# Nanobody variants against a PVC-group acylphosphatase

The target is an acylphosphatase from the PVC group of bacteria, possibly one domain of it.

Target sequence: MSAETTHLQARFHGRVQGVGFRFYTIQLARGYAVSGFVRNEADGTVWLEAEGEEAEVKRFLGALREGMSAFIRQCDETYGCREPQFSGFNLG

Starting nanobody, numbered sequentially along the chain: QVKLEESGGGLVQAGRSLRLSCAASEHLSSLSAMGWFRQAPGKERESVAVITLSRGTTSYADSVKGRFTISRDNAKKTLYLQMNSLKPEDTAVYYCAAEGEEEPGSDSWGQGTQVTVSS

In silico complex, binder last:
Amino acid sequence: MSAETTHLQARFHGRVQGVGFRFYTIQLARGYAVSGFVRNEADGTVWLEAEGEEAEVKRFLGALREGMSAFIRQCDETYGCREPQFSGFNLG
Amino acid sequence: QVKLEESGGGLVQAGRSLRLSCAASEHLSSLSAMGWFRQAPGKERESVAVITLSRGTTSYADSVKGRFTISRDNAKKTLYLQMNSLKPEDTAVYYCAAEGEEEPGSDSWGQGTQVTVSS
């Protein structure tokens, strides 16, 4: 019945690969009630998807942007709603 | 690209302990992050424990928190996973993974080591 959750899609630009971004993201996600994945893209960006309660997902993204702020030049984010599809938070 | 070789897997009774090792071909200081991941039959690979080497912080999946410990020995170029109080649900192939500091997008993975926990 009420099986939908907030779904974040985000792309990080900057010096975001080779700096521990993805491993930091997984580590950070453990402090939040979110599930999803993070991966490096061939174009040098980092792609993130996360799902959970809207406030929690937004807090998670805010914490990630703050913690990696020295490396992030730009973050493109989109929010939606859908049925949960992820278990845990892993490398994509 | 760093080469990673896991060892220490095997068959073990529930409640017992096992320590996995991951030997790296480079000094760990040339890596930005390392971690242990596992994949059980019919399931997706999941992160178990990660360490950000530049920041020195560690974290664990909820299912292993308090039982597993990630650690490193820089002199031996080795990452460890100490697994205590093992349960049948810990049965999986365990992989070591690393991200290099100077080669963005290049992840290295070991071949995997089987851990089987019997009652």

The structures and binding effects described here are believable, but all of them are computed predictions and none has been measured.

## 1. Isoleucine in place of Thr52, aspartate in place of Gly105

With isoleucine in place of Thr52 (CDR2) and aspartate in place of Gly105 (CDR3), predicted binding improves over the starting design. Thr52 only grazes the target's Gly20, in a loop. Ile52 instead packs against Phe23 and Tyr24, on a target helix. Gly105 has no steady contact, and Asp105 just reaches the target's Gln17 and Asn40. The binder's Arg55 also gains a side-chain hydrogen bond to the backbone of the target's Gly67. A greasy side chain against two aromatic rings is a likely source of the gain, but the swaps come together. Both carry forward into the new parent.

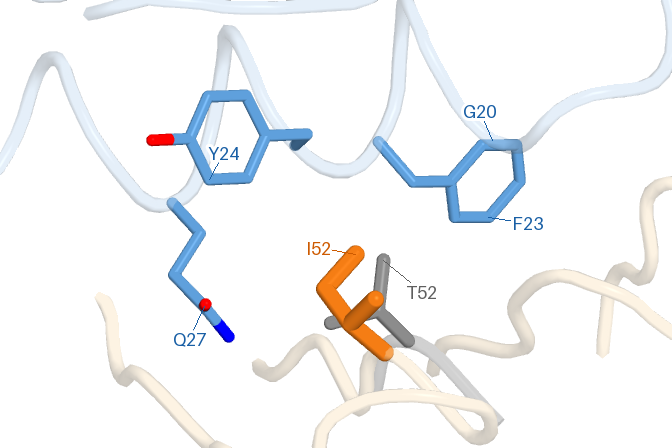
Isoleucine in place of Thr52, with the old side chain in gray, the new one in orange, and the target's Gly20, Phe23, Tyr24 and Gln27 in blue. Only one of the repeated predictions is pictured each time, with dashes for its possible hydrogen bonds; some don't hold up in repeat predictions, and the text doesn't count them.

## 2. Tyrosine in place of Ser32, alanine in place of Ile52, threonine in place of Ser59, phenylalanine in place of Glu99

Upon these four swaps, in CDR1, CDR2 (twice) and CDR3, the complex with the target is predicted to form far less readily. In the parent, Ser32 packs on the target's Val19 and hydrogen-bonds to the backbone of Gly20, Ile52 covers Phe23 and Tyr24, and Ser59 holds Gln27 and Arg30. Glu99 forms a salt bridge with the target's Arg22 and hydrogen-bonds to the backbone of Gly18 and Gly20. The variant gives no trustworthy pose, so its new contacts can't be read. Phenylalanine has no charge to offer Arg22, which probably hurts, but the four effects can't be separated. The parent stays.

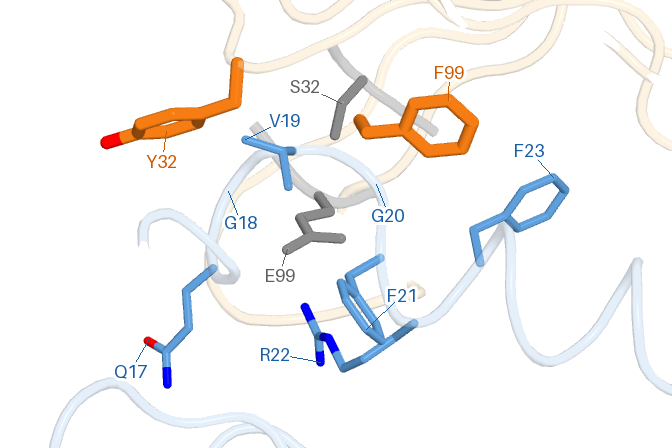
Phenylalanine in place of Glu99 and tyrosine in place of Ser32, shown with the target's Gln17 to Phe23.

## 3. Valine in place of Ile52

The affinity of the variant with valine in place of Ile52 is estimated to be lower than the parent's. Ile52 sits in CDR2 and packs on the target's Phe23 and Tyr24; Val52 keeps only Tyr24. Elsewhere, Arg55 trades its hydrogen bond to Gly67 for packing on the target's Phe71, and Glu99 loses its contacts with Gly18. New packing by Glu46 on the target's Arg30 and by Thr57 on Tyr24 doesn't make up for this. Valine is one carbon shorter, which plausibly explains the lost reach to Phe23. The parent stays.

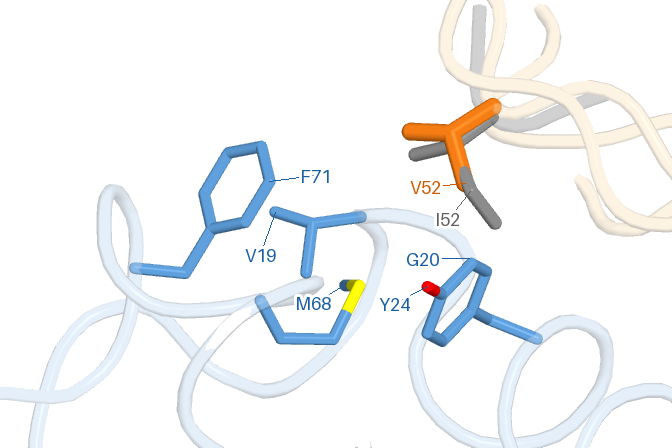
Valine in place of Ile52, with the old binder laid onto the new pose, near the target's Val19, Gly20, Tyr24, Met68 and Phe71.

## 4. Phenylalanine in place of Ser32, histidine in place of Gly100

Scoring phenylalanine in place of Ser32 (CDR1) together with histidine in place of Gly100 (CDR3) suggests poorer binding to the target. Ser32 packs on the target's Val19 and hydrogen-bonds to the backbone of Gly20. Phe32 still packs on Val19, but the hydrogen bond is gone. Position 100 grazes the target's Gly18 before and after. Phenylalanine's side chain has no polar group to replace the lost bond, a possible reason for the drop, though histidine's share is unknown. The parent stays.

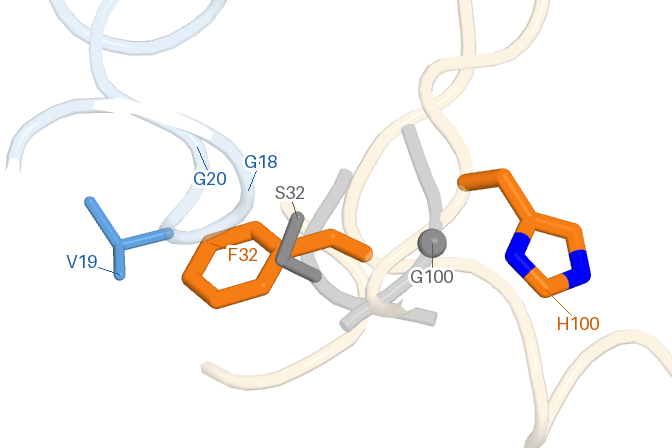
Phenylalanine in place of Ser32 and histidine in place of Gly100, beside the target's Gly18, Val19 and Gly20.

## 5. Aspartate in place of Gly100

In the variant with aspartate in place of Gly100, the bond with the target is predicted to be about as strong as in the parent. This CDR3 position lies at the edge of the interface, and both glycine and aspartate make only a faint contact with the target's Gly18. With so little contact to gain or lose, a neutral result is unsurprising. The parent stays, with glycine at 100.

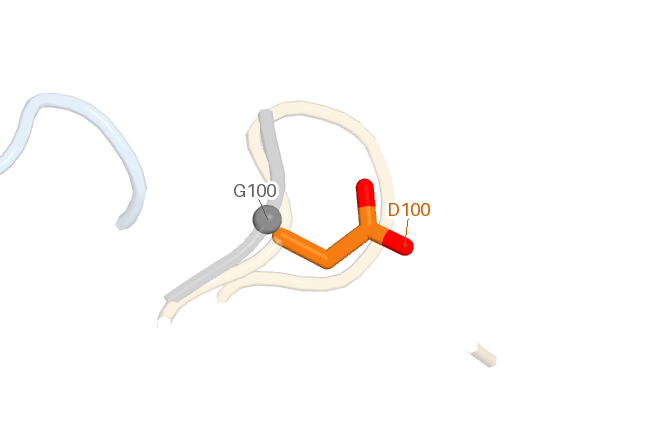
Aspartate in place of Gly100, with no target residue close enough to be drawn.

## 6. Isoleucine in place of Arg55

Here is what isoleucine in place of Arg55 does to this binder: it lowers the predicted affinity. In the parent, this CDR2 arginine packs on the target's Tyr24 and hydrogen-bonds to the backbone of Gly67. Ile55 packs on Phe71 instead. Farther off, Ser32 loses its hydrogen bond to Gly20, and Glu99 loses its contacts with Gly18. Isoleucine's side chain can't hydrogen-bond, and in this parent its packing on Phe71 alone seems not to repay the losses. The parent stays.

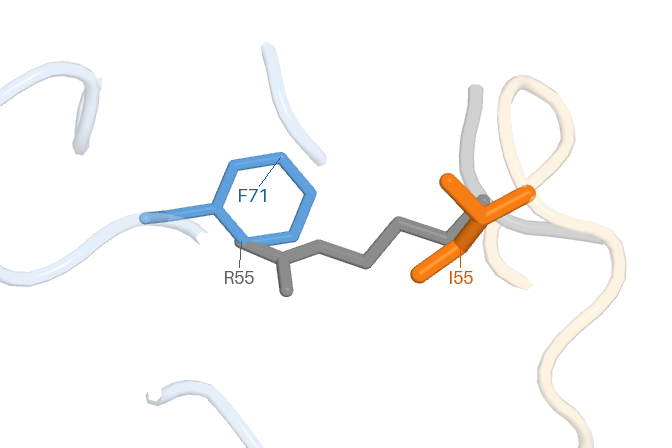
Isoleucine in place of Arg55, with the old binder laid onto the new pose, near the target's Phe71.

## 7. Glutamine in place of Asp107

With glutamine in place of Asp107, predicted binding deteriorates versus the parent. Asp107, late in CDR3, forms a salt bridge with the target's Arg22. Gln107 packs on Phe23 instead. The side chains of Ser32, Arg55 and Glu99 also lose hydrogen bonds to the backbone of Gly20, Gly67 and Gly18, while the backbone of Pro104 gains one to Arg22. Glutamine is polar but uncharged, so it can't restore the salt bridge, and that loss is the likeliest reason. The parent stays.

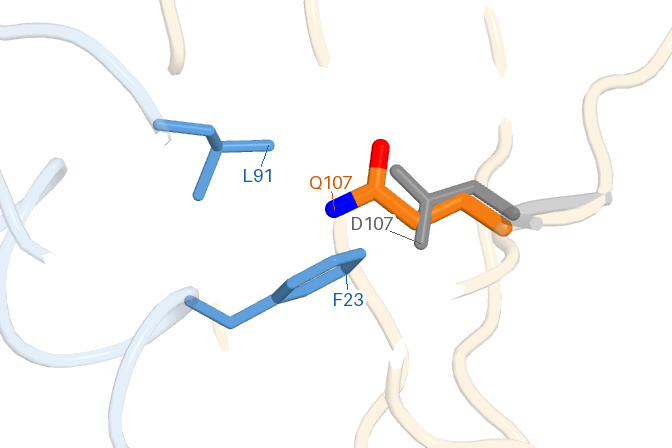
Glutamine in place of Asp107, with the old binder laid onto the new pose, near the target's Phe23 and Leu91.

## 8. Tryptophan in place of Leu53

Upon placing tryptophan in place of Leu53, the complex with the target is predicted to form about as readily. Neither side chain has a steady contact with the target, although the position is in CDR2. Small changes elsewhere go both ways: Ser54 gains a hydrogen bond to the backbone of the target's Val19, while Ser32 and Glu99 lose theirs to Gly20 and Gly18. Position 53 appears to tolerate a large aromatic side chain without using it. The parent stays.

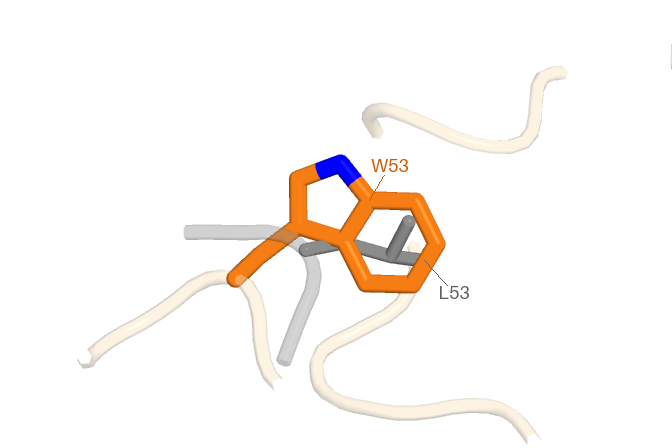
Tryptophan in place of Leu53, with the old binder laid onto the new pose and no target residue close enough to be drawn.

## 9. Alanine in place of Ser32, phenylalanine in place of Leu53, aspartate in place of Gly100, arginine in place of Glu101

The affinity of the variant carrying all four swaps is estimated to be higher than the parent's. Ser32 (CDR1) gives up its hydrogen bond to Gly20, but Ala32 packs on both Gly18 and Val19 of the target. The other three barely change their own contacts: position 53 (CDR2) still touches nothing steadily, and positions 100 and 101 (CDR3) still graze Gly18. Elsewhere, the framework residue Glu44 picks up a hydrogen bond to the target's Ser87, and Phe37 packs on Ile26. A small side chain evidently fits at 32, but the contacts don't show which swap brings the gain. All four carry forward into the new parent.

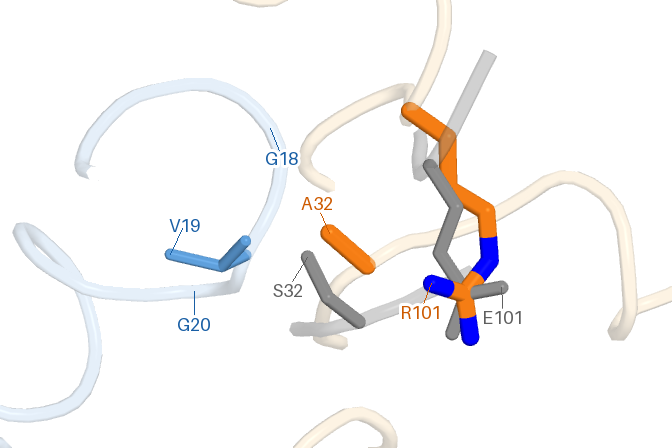
Alanine in place of Ser32 and arginine in place of Glu101, beside the target's Gly18, Val19 and Gly20.

## 10. Tyrosine in place of Gly35, aspartate in place of Ser54, arginine in place of Glu99, phenylalanine in place of Arg101

Scoring these four swaps together suggests far poorer binding to the target. In the parent, Gly35 (CDR1) lightly touches the target's Phe23, and Ser54 (CDR2) packs on Val19 and hydrogen-bonds to its backbone. In CDR3, Glu99 holds Arg22 by a salt bridge, while Arg101 grazes Gly18. No reliable pose emerges for the variant. Arginine at 99 would put a positive charge where the parent pairs a negative one with Arg22, a likely source of repulsion, but the other swaps may matter too. The parent stays.

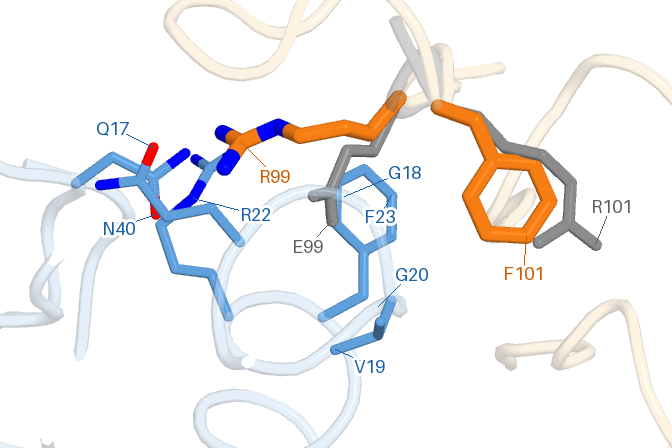
Arginine in place of Glu99 and phenylalanine in place of Arg101, with the variant laid onto the earlier pose, near target residues including Gly18, Gly20, Arg22 and Phe23.

## 11. Aspartate in place of Glu102

In the variant with aspartate in place of Glu102, the bond with the target is predicted to be about as strong as in the parent. Neither residue has a steady contact with the target from this CDR3 position. The one recorded change is elsewhere, where Ile52 stops packing on the target's Gly20. The swap keeps the negative charge and shortens the side chain by one carbon, so little change is expected. The parent stays.

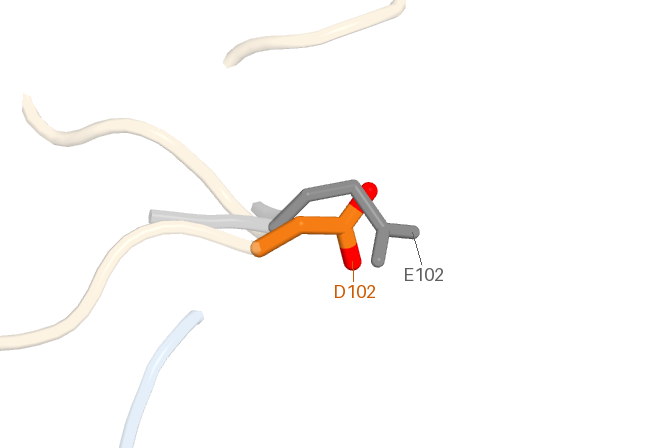
Aspartate in place of Glu102, with no target residue close enough to be drawn.

## 12. Glycine in place of Asp105

Here is what glycine in place of Asp105 does to this binder: it leaves the predicted affinity about unchanged. Asp105, in CDR3, only brushes the target's Gln17 and Asn40, and Gly105 still brushes Asn40. This swap undoes one of the two from the first variant, which suggests that Ile52 supplies most of that gain, although the parent has changed since. The parent stays, with aspartate at 105.

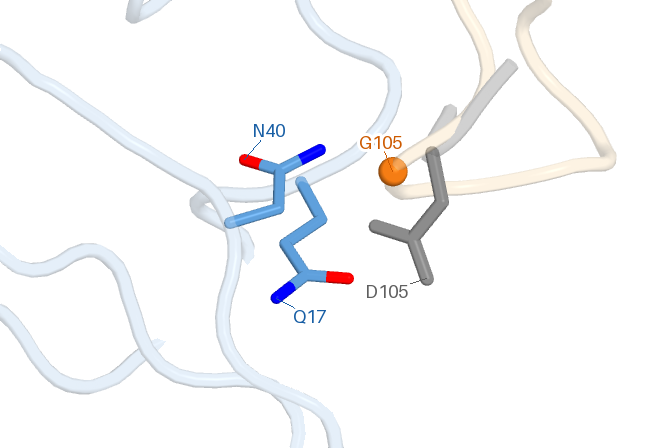
Glycine in place of Asp105, near the target's Gln17 and Asn40.

## 13. Methionine in place of Ala33, isoleucine in place of Asp107

With methionine in place of Ala33 (CDR1) and isoleucine in place of Asp107 (CDR3), predicted binding deteriorates greatly versus the parent. Both Ala33 and Met33 pack on the target's Phe23. Asp107 has its salt bridge with Arg22, whereas Ile107 packs on Arg22, Phe23 and Leu91. The backbone of Ser47 also loses a hydrogen bond to the target's Arg30. Extra packing doesn't seem to replace the lost charge pair, which agrees with the glutamine result at 107, though methionine may add to the damage. The parent stays.

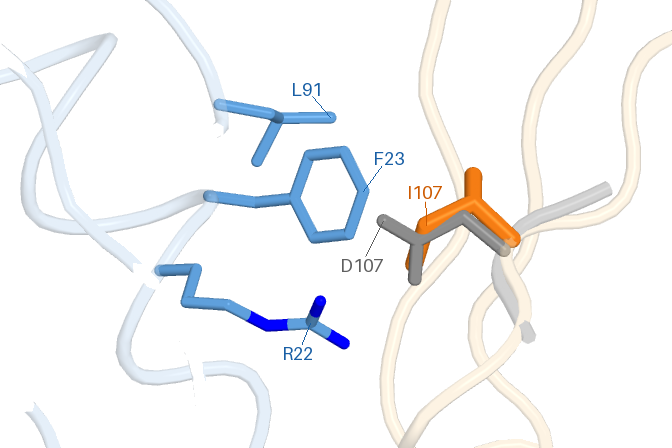
Isoleucine in place of Asp107, near the target's Arg22, Phe23 and Leu91.

## 14. Arginine in place of Gly35

Upon placing arginine in place of Gly35, the complex with the target is predicted to form less readily. Gly35, in CDR1, lightly touches the target's Phe23. Arg35 packs on it fully, but the neighboring framework residue Phe37 loses its packing on both Phe23 and Ile26. The backbone hydrogen bond of Ser47 moves from the target's Arg30 to Gln27. The bulk of arginine probably takes up room that Phe37 was using. The parent stays.

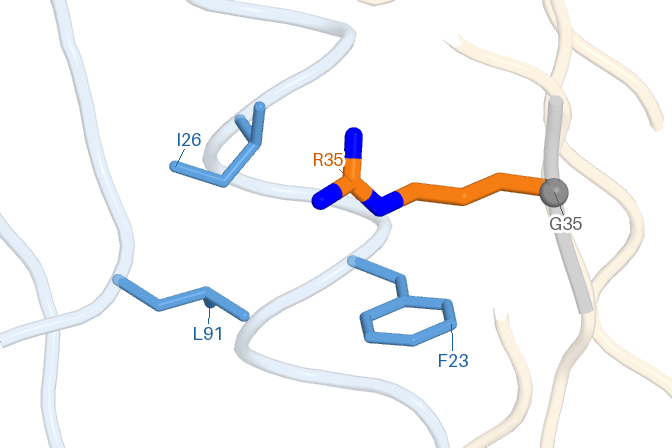
Arginine in place of Gly35, near the target's Phe23, Ile26 and Leu91.

## 15. Tyrosine in place of Met34, tyrosine in place of Ile52, tyrosine in place of Glu99, asparagine in place of Pro104

The affinity of the variant with these four swaps is estimated to be far lower than the parent's. Met34 (CDR1) touches the target's Phe23 lightly, and Ile52 (CDR2) packs on Gly20, Phe23 and Tyr24. In CDR3, Glu99 has its salt bridge with Arg22, and Pro104 packs on Gln17 while its backbone hydrogen-bonds to Asn40. The variant's pose can't be trusted, so the new contacts are unknown. Tyrosine lacks the negative charge that Glu99 offers Arg22, one plausible cause among four. The parent stays.

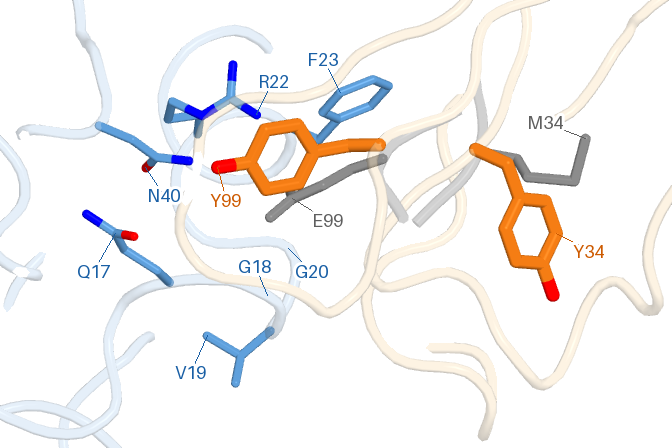
Tyrosine in place of Glu99 and of Met34, with the variant laid onto the earlier pose, near target residues including Gly18, Gly20, Arg22 and Phe23.

## 16. Proline in place of Ser54, methionine in place of Glu99

Scoring proline in place of Ser54 (CDR2) with methionine in place of Glu99 (CDR3) suggests far poorer binding to the target. Ser54 packs on the target's Val19 and hydrogen-bonds to its backbone; Glu99 pairs with Arg22 and hydrogen-bonds to the backbone of Gly18 and Gly20. Again no dependable pose results. Proline's side chain can't hydrogen-bond and methionine's has no charge, so either swap could be costly. The parent stays.

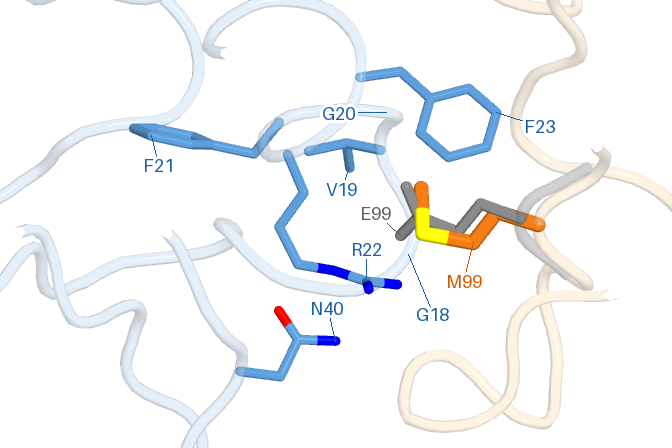
Methionine in place of Glu99, near target residues including Gly18, Gly20, Arg22 and Phe23.

## 17. Isoleucine in place of Arg55

In the variant with isoleucine in place of Arg55, the bond with the target is predicted to be stronger than in the parent. This CDR2 swap was tried before, in a parent that differed at positions 32, 53, 100 and 101. Here Arg55 has only its hydrogen bond to the backbone of the target's Gly67, and Ile55 replaces it with packing on both Tyr24 and Phe71. Glu44 loses its hydrogen bond to Ser87. Greasy contact with two aromatic residues, rather than Phe71 alone, may explain the different result, but which of the four background changes allows it is unknown. The swap carries forward into the new parent.

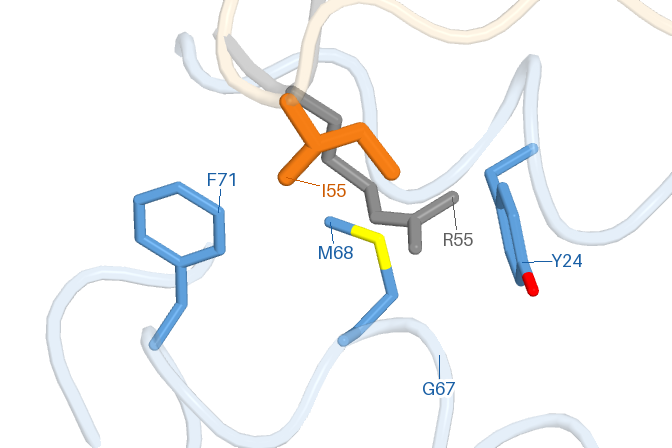
Isoleucine in place of Arg55, near the target's Tyr24, Gly67, Met68 and Phe71.

## 18. Histidine in place of Ser59, tryptophan in place of Glu99, histidine in place of Arg101, arginine in place of Pro104

Here is what these four swaps do to this binder: together they greatly lower the predicted affinity. Ser59 (CDR2) and Arg101 (CDR3) make only light contacts, with the target's Gln27 and Gly18. Glu99 and Pro104 do more in CDR3: Glu99 has its salt bridge with Arg22, and Pro104 packs on Gln17 and Gly18 while its backbone hydrogen-bonds to Arg22 and Asn40. The variant yields no pose worth reading. Uncharged tryptophan can't keep the salt bridge, a probable but not isolated cause. The parent stays.

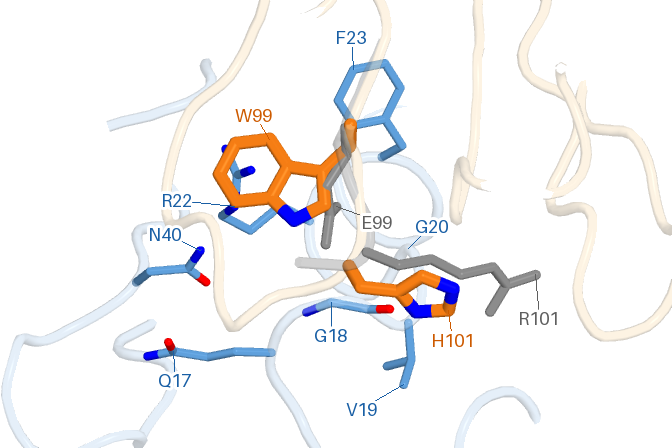
Tryptophan in place of Glu99 and histidine in place of Arg101, with the variant laid onto the earlier pose, near target residues including Gly18, Gly20, Arg22 and Phe23.

## 19. Threonine in place of Ile52, isoleucine in place of Thr57, tyrosine in place of Ser59, phenylalanine in place of Arg101

With these four swaps, three in CDR2 and the last in CDR3, predicted binding deteriorates greatly versus the parent. Thr52 still packs on the target's Phe23 and Tyr24, and the other three gain packing, on Tyr24, Gln27 and Gly18 respectively. Against that, Ser54 and Ile55 lose their packing on Phe71, and Glu46 loses Arg30. Threonine is more polar than isoleucine and may suit the aromatic patch less well, but the contacts don't account for so large a drop. The parent stays.

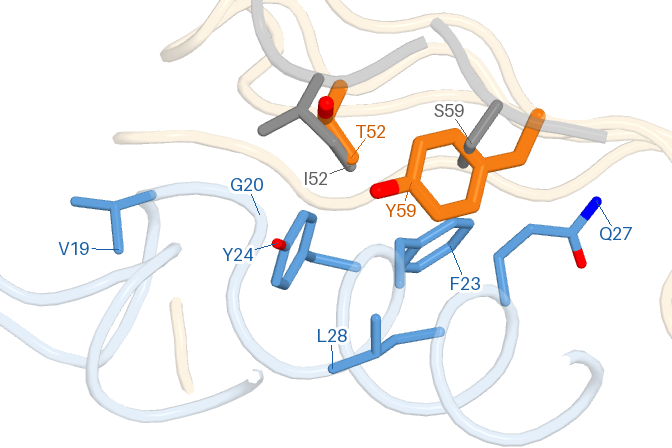
Threonine in place of Ile52 and tyrosine in place of Ser59, near target residues including Phe23, Tyr24 and Gln27.

## The best design

The best design is the variant from section 17. It carries Ala32, Ile52, Phe53, Asp100, Arg101, Asp105 and Ile55, and its binding is predicted to be far better than the starting design's.

Final sequence: QVKLEESGGGLVQAGRSLRLSCAASEHLSSLAAMGWFRQAPGKERESVAVIIFSIGTTSYADSVKGRFTISRDNAKKTLYLQMNSLKPEDTAVYYCAAEDREEPDSDSWGQGTQVTVSS

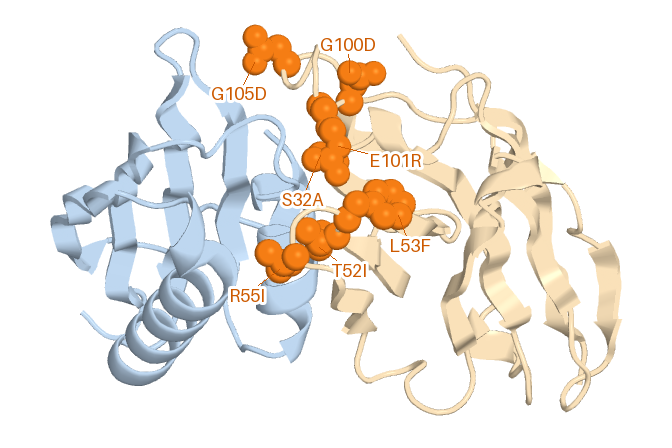
The whole final complex, with the target in pale blue, the binder in pale orange, and the side chains that differ from the start as orange spheres.

## What this target wants from a binder

The predictions favor negative charge facing the target's Arg22. Asp107 is the better supported case: glutamine alone weakens predicted binding, and isoleucine does badly alongside a second swap. Glu99 also hydrogen-bonds to the glycine-rich loop, and every variant that replaces it falls far behind, though never as a single swap.

Around Phe23, Tyr24 and Phe71, the predictions favor greasy side chains of the right size. Isoleucine at 52 does better than valine. Isoleucine at 55 helps only in the later parent, so its value depends on the surrounding residues.

Near Phe23, glycine at 35 leaves room for Phe37, and arginine there is predicted to cost binding. By the target's Gly18 and Val19, alanine at 32 belongs to a successful group, while the larger phenylalanine and tyrosine appear only in groups that do worse. Ser54 and Pro104 also make useful-looking contacts, and no group that changes them does well, but neither is tested alone.

Positions 53, 100, 102 and 105 tolerate the single swaps tried, so they look like places to adjust other properties. What the predictions advise against is removing the charges that face Arg22, trimming Ile52, or adding bulk at 35. They also warn that extra packing elsewhere doesn't reliably make up for such losses.